User: The target is Conserved domain protein, from Methylococcus.

Target sequence: MSIRTRTPEGGDVTMNEREFATYVEHVFRHHNRVLDELITSEQTALANGDVDADELEEAEADMIRTCDPLNEVIAAEAEQHHASFSTLMKLADVVPECESMTRELEALLHPAPATLGAPRVNSGGAGTSGTGEGPASDTAP

Starting nanobody, numbered sequentially along the chain: QLQLVESGGGLVQAGGSMRLSCAASRNILSAIVGWHRQAPGKQRELVAKIQLMFTDYADSVKGRFTISRDNTKNTVYLQMNSLKVEDTAVYYCAAYDPHEVKFYWGQGTQVTVSS

Co-folded model of the target and the binder:
């Protein structure tokens, strides 16, 4: 079965079920890591002036709202209810948007040093052929 | 493990108010915490949920119920105002721990709204 979805950047892609399940798991785990970072780092980031409070609050609200349908599906699975086909089809639209909002919030939490006046150029951001440098994937838990 | 204990239920007159509490045995700051209810003969339904500062409500309770949290007490509250007979149900606290991909449920507290 092939699933049409989008990359976080908005490009159309088609995946088989295994590839899509891996994509969903990646997005879900990334979302959870950023939630944890928000909980542990938000007060420090605000106190240091690293991020604007209104901007952070808006990004948090956007991420949580946009990712909510993904959380609903995963929660249904955790209660050992299988998601319906129509709900799974909604994931194809929700997952890339959740990842995009997650990346926006993450960027606010980890900006280039704001006190330096210019973004630092990290050498790791220029990779074009994303060669996996370790095992690319594990079986989902 | 995470234990959830609901309290605050009981009998109340229609139009009255009541506050439910859900005390957690450990920090639940990262969790999605919700109040669900099950009326006799009906399926359990989500009433309200909270994750960080984000809250969401079922349409049937919007404007009347307020979910909140006190992180120093690991406790989530449901303030129920303008209660209706239709609000009569067993109310359950639930927490979804995304790190375990697991729900935890309390034992429930009965809310009875009399006309």
């Amino acid at each position: 079965m092939s699933i049409r979805t989008r990359t976080p950047e908005g490009g159309d892609v088609t995946m088989n079920e295994r590839e899509f399940a891996t994509y969903v798991e990646h997005v879900f785990r990334h979302h959870n890591r950023v939630l944890d970072e928000l909980i542990t780092s938000e007060q420090t980031a605000l106190a240091n002036g690293d991020v604007d409070a209104d901007e952070l609050e808006e990004a948090e609200a956007d991420m949580i709202r946009t990712c909510d349908p993904l959380n609903e599906v995963i929660a249904a699975e955790a209660e050992q209810h299988h998601a319906s086909f129509s709900t799974l089809m909604k994931l194809a639209d929700v997952v890339p948007e959740c990842e995009s909002m997650t990346r926006e919030l993450e960027a606010l939490l980890h900006p280039a040093p704001a006190t330096l006046g210019a973004p630092r150029v990290n050498s790791g951001g220029a990779g074009t052929s994303g060669t996996g440098e370790g095992p690319a994937s594990d079986t989902a838990p | 493990q995470l234990q959830l204990v609901e309290s605050g239920g009981g009998l109340v007159q229609a139009g009255g108010s009541m506050r439910l509490s859900c005390a957690a045995s450990r920090n639940i700051l990262s969790a999605i915490v919700g109040w669900h209810r099950q009326a006799p003969g009906k399926q359990r339904e989500l009433v309200a949920k909270i994750q960080l500062m984000f809250t969401d409500y079922a349409d049937s309770v919007k404007g009347r119920f307020t979910i909140s949290r006190d992180n120093t007490k690991n406790t989530v509250y449901l303030q129920m105002n303008s209660l209706k007979v239709e609000d009569t149900a067993v109310y359950y606290c639930a927490a979804y721990d995304p790190h375990e991909v697991k729900f935890y449920w309390g034992q429930g507290t009965q809310v009875t709204v009399s006309s």

Advisor: All structures and effects described here are computed predictions, not measurements.

User: Does Phe103 to Asn leave the binder's affinity intact?

Advisor: No, predicted affinity drops sharply. In the binder's CDR3 loop, Phe103 rests against the target's helical Ala75 and Glu79. The mutant cannot be placed reliably, so losing that packing is only a possible cause. The starting design remains the reference.

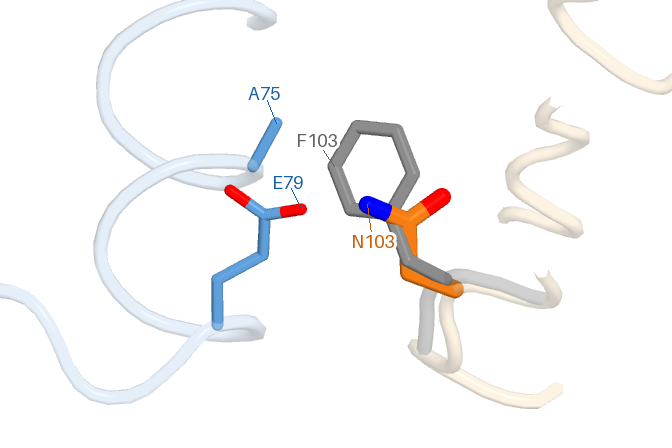
Phe103 to Asn overlaid on the reference pose, with the old side chain gray, the new orange, and target Ala75 and Glu79 blue. Throughout, dashed lines are the polar contacts of just the one model drawn; the text follows the consensus of the predictions, so the two can differ.

User: Is Tyr96 to Ile with Phe103 to Leu worth synthesizing for tighter binding?

Advisor: No, it is predicted to bind worse. Both CDR3 rings touch target Ala75 in the reference. Their aliphatic replacements yield no dependable pose, and neither can be blamed alone.

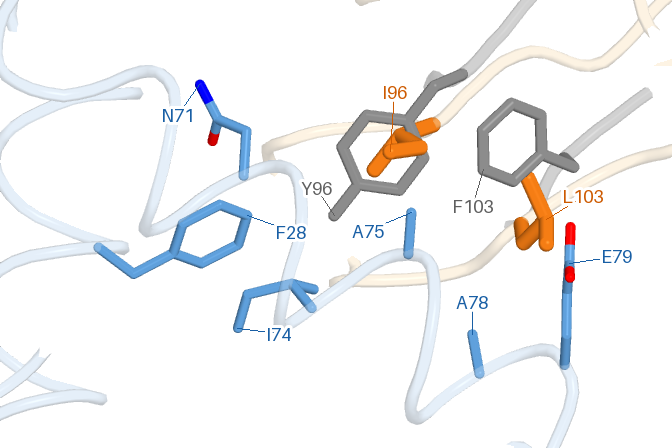
Tyr96 to Ile and Phe103 to Leu near target Ala75 and Glu79.

User: How does Phe103 to Trp affect recognition of the target?

Advisor: Predicted recognition suffers. The larger ring may fit poorly against target Ala75 and Glu79, though its placement is uncertain. Aromatic character alone seems insufficient.

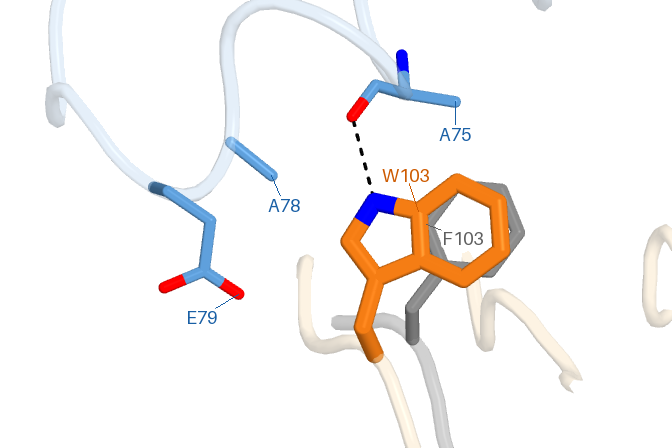
Phe103 to Trp near target Ala75, Ala78 and Glu79.

User: With Lys49 to Ser, would the complex be more or less stable?

Advisor: Much less stable, in the prediction. Lys49 in CDR2 forms salt bridges with target Asp68 and Glu72. No trustworthy pose emerges, but short, neutral serine presumably cannot replace that pairing.

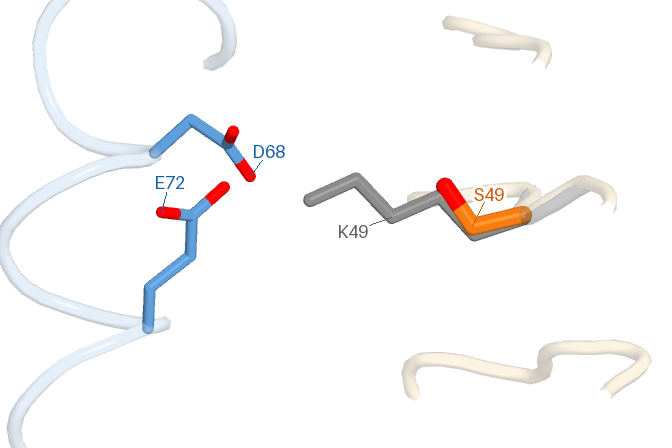
Lys49 to Ser overlaid on the reference pose, near target Asp68 and Glu72.

User: Does Lys49 to His with Pro98 to Leu preserve affinity?

Advisor: Yes, predicted affinity is about the same. His49 trades the salt bridges for a hydrogen bond to target Asp68. In CDR3, Pro98 touches target Asn32, whereas Leu98 meets Phe28 and makes a backbone hydrogen bond to Asn32. Binder Gln51 also gains contact with target Ile64. These gains may offset the lost charge, but neither mutation is kept.

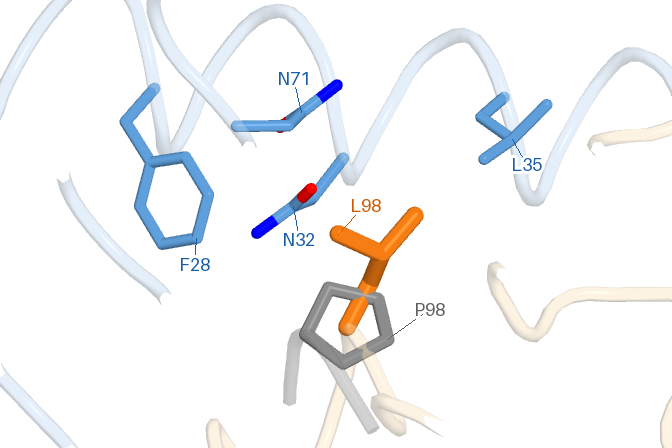
Pro98 to Leu near target Phe28 and Asn32.

User: Is Tyr96 to Ser worth making?

Advisor: No, weaker binding is expected. Serine is probably too small to cover target Ala75 as tyrosine does, although the mutant's contacts are unresolved.

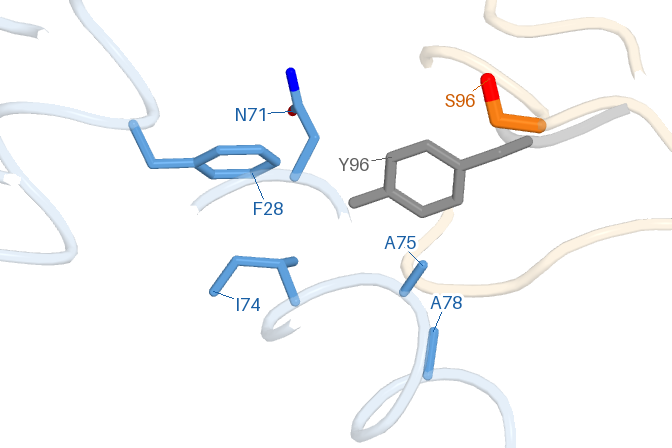
Tyr96 to Ser overlaid on the reference pose, near target Phe28, Ile74 and Ala75.

User: What do Gln51 to Ile and His99 to Arg together do to recognition?

Advisor: Modelled recognition suffers badly. Gln51 in CDR2 only grazes target Leu35, Ile64 and Asn71, while His99 in CDR3 hydrogen-bonds to Asp36. Arginine could in principle pair with that acid, but without a reliable pose the cause stays open.

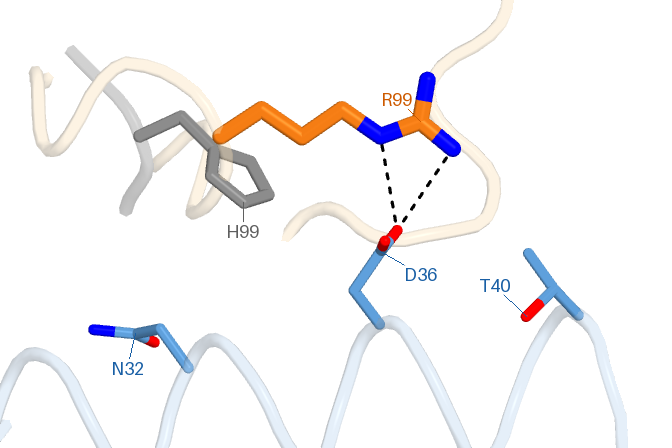
His99 to Arg near target Asn32, Asp36 and Thr40.

User: Would Phe54 to Val make the complex more or less stable?

Advisor: More stable, by prediction, and this mutant becomes the reference. Phe54 in CDR2 lies against target Ile64, while valine contacts Ala61, Ile64 and Arg65, suggesting that a compact side chain nests better against this helix. Binder Gln51 and His99 gain packing against target Ile64 and Asp36 respectively, while Pro98 loses its packing against Asn32.

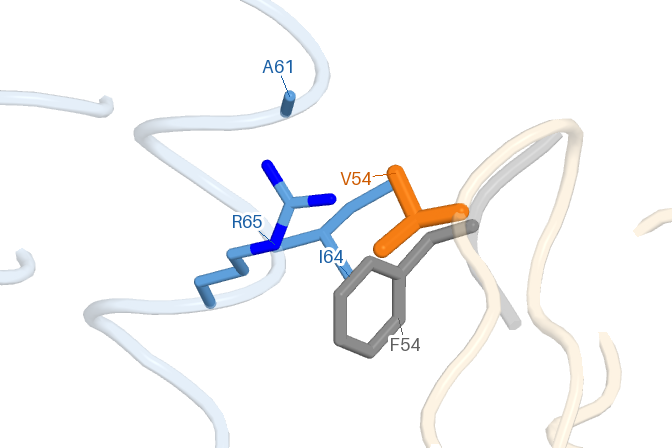
Phe54 to Val near target Ala61, Ile64 and Arg65.

User: Does Lys49 to Tyr with Val54 to Met leave affinity intact?

Advisor: No, computed affinity falls steeply. The mutant gives up the salt bridge to target Asp68 and puts a longer chain where valine meets Ala61, Ile64 and Arg65. Either could matter, and its binding geometry is uncertain.

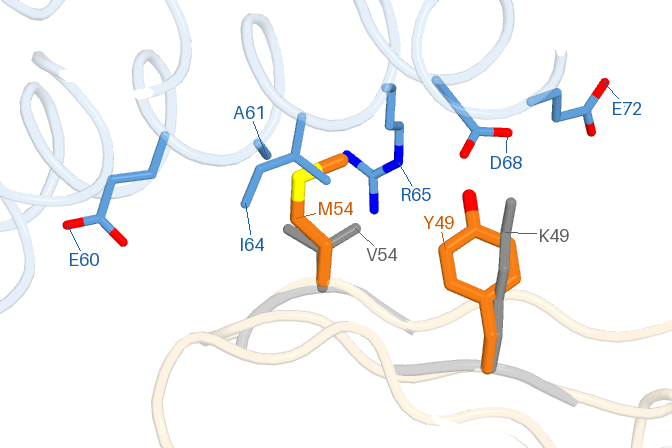
Lys49 to Tyr and Val54 to Met overlaid on the reference pose, near target Ile64 and Asp68.

User: Is Val54 to Leu worth synthesizing?

Advisor: No, it is predicted to bind far worse, with no convincing pose. Leucine is also hydrophobic, so valine's advantage against target Ala61, Ile64 and Arg65 probably lies in its short, beta-branched shape.

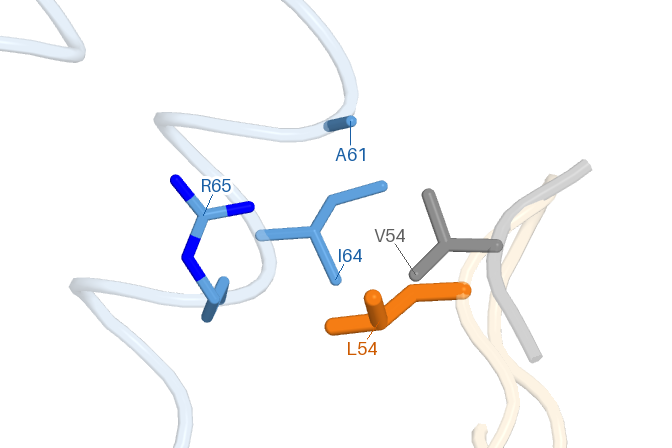
Val54 to Leu near target Ala61, Ile64 and Arg65.

User: How does Tyr96 to Leu affect recognition?

Advisor: Predicted recognition is essentially the same, so Tyr96 stays. Leucine still covers target Ala75, suggesting that this contact needs no ring. Elsewhere, binder Met53 loses its packing against target Glu60, and framework Trp105 its hydrogen bond to Glu79.

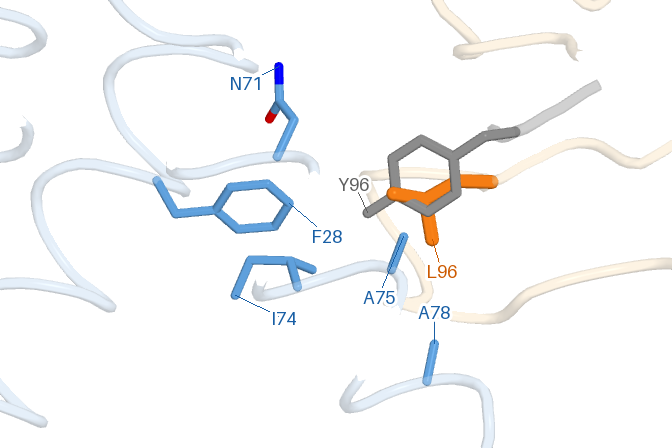
Tyr96 to Leu near target Phe28, Ile74 and Ala75.

User: If Met53 to Arg went in, would the complex be more or less stable?

Advisor: Far more stable, as modelled. Met53 in CDR2 lies against target Glu57 and Glu60. Arginine keeps that packing and adds salt bridges to Glu42 and Glu60, plus a backbone hydrogen bond to Glu60. Its positive charge likely suits this acidic patch. Arg53 joins Val54 in the reference.

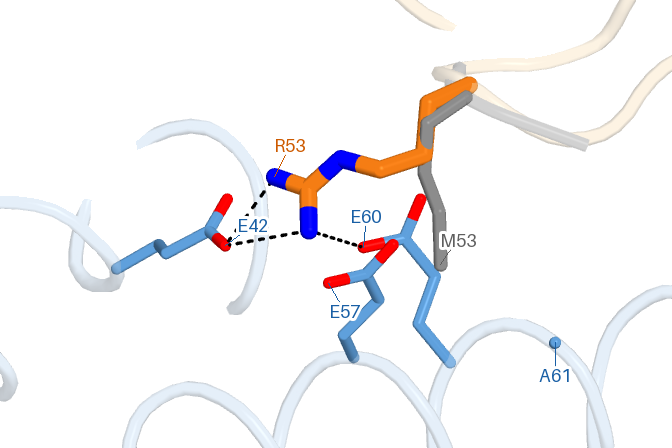
Met53 to Arg near target Glu42, Glu57 and Glu60.

User: Does Ser30 to Ile preserve affinity?

Advisor: Yes, predicted affinity holds about level. Ser30 in CDR1 touches target Leu35, and isoleucine also reaches Ile39. However, binder Leu52 loses contact with both, and Trp105 loses its bond to target Glu79, so the changes may cancel. Ser30 stays.

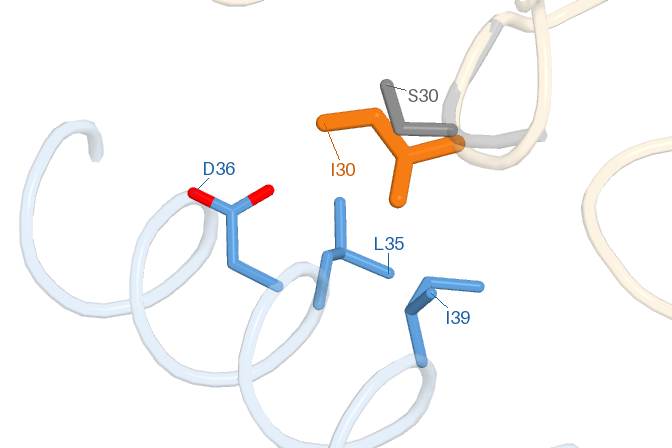
Ser30 to Ile near target Leu35 and Ile39.

User: Is Leu52 to His with Tyr96 to Val worth making?

Advisor: No, much weaker binding is expected. Leu52 in CDR2 contacts target Leu35, Leu38, Ile39, Glu60 and Ile64. Histidine gains a hydrogen bond to Glu42 but loses Leu35 and Ile64, while binder Val96 scarcely reaches Ala75. The salt bridge from Lys49 to target Glu72 also goes. Reduced hydrophobic packing is a plausible cause, though neither mutation is isolated.

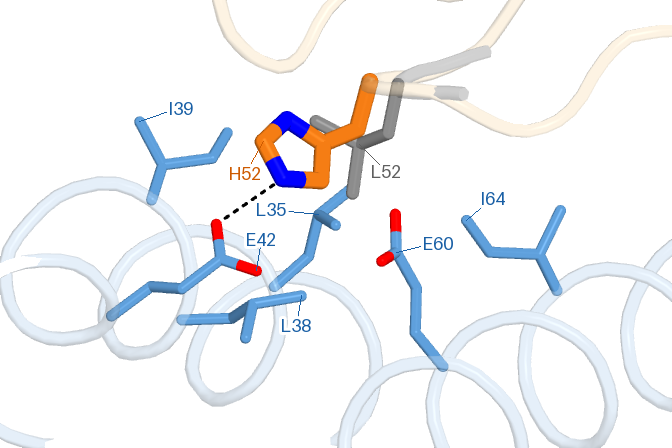
Leu52 to His near target Leu35, Glu42 and Ile64.

User: What do Tyr96 to Phe and Phe103 to Asn together do to recognition?

Advisor: Predicted recognition improves, and both enter the reference. Where Tyr96 contacts target Ala75, Phe96 also reaches hydrophobic Phe28 and Ile74. Asn103 replaces the ring lying on target Ala75 and Glu79 with hydrogen bonds to Glu79 and the Ala75 backbone, while still resting against Glu79. Asn103 alone fares far worse in the starting design, so its value seems to depend on Phe96, the CDR2 mutations, or both.

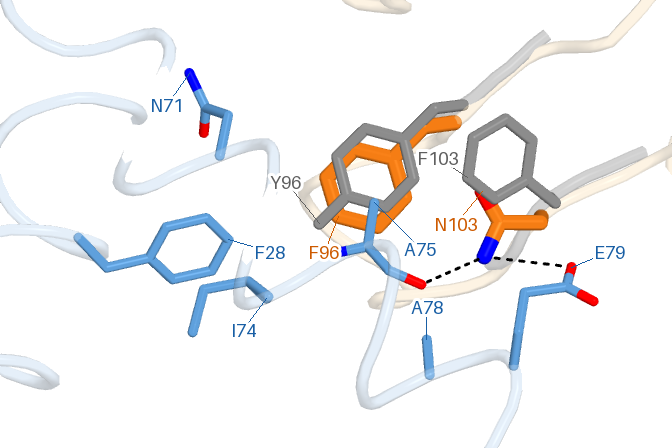
Tyr96 to Phe and Phe103 to Asn near target Phe28, Ile74, Ala75 and Glu79.

User: Which design ranks best overall, and what does this target want?

Advisor: The best carries Arg53, Val54, Phe96 and Asn103, and is predicted to bind far better than the start, with a confidently modelled interface.

Its sequence: QLQLVESGGGLVQAGGSMRLSCAASRNILSAIVGWHRQAPGKQRELVAKIQLRVTDYADSVKGRFTISRDNTKNTVYLQMNSLKVEDTAVYYCAAFDPHEVKNYWGQGTQVTVSS

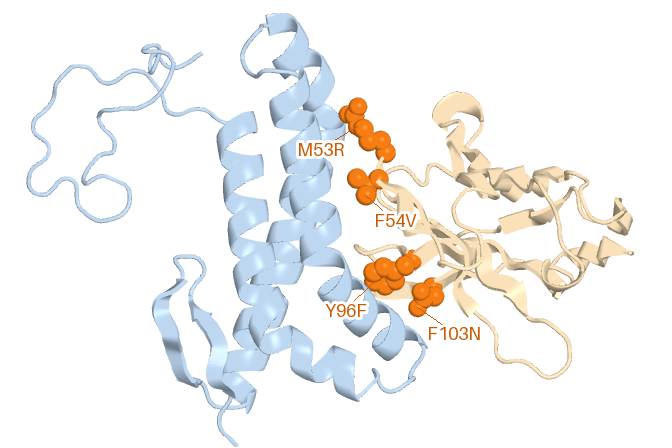
The final complex, with the target pale blue, the binder pale orange and the mutated side chains as orange spheres.

In the binder's CDR2, the predictions favor positive charges flanking hydrophobic contacts: Lys49 facing target Asp68, Arg53 facing Glu42 and Glu60, Leu52 against Leu35, Leu38, Ile39 and Ile64, and compact Val54 against Ala61, Ile64 and Arg65.

In CDR3, they favor a sizeable hydrophobic residue at 96 over target Ala75, with Phe96 and hydrogen-bonding Asn103 the best pairing tried. Binder His99 and Trp105 supply hydrogen bonds to target Asp36 and Glu79, while Pro98 and Val101 cover target Phe28.

They disfavor serine at binder position 49 or 96, leucine or phenylalanine at 54, histidine at 52 combined with valine at 96, and tryptophan or asparagine at 103 as a lone change to the starting design.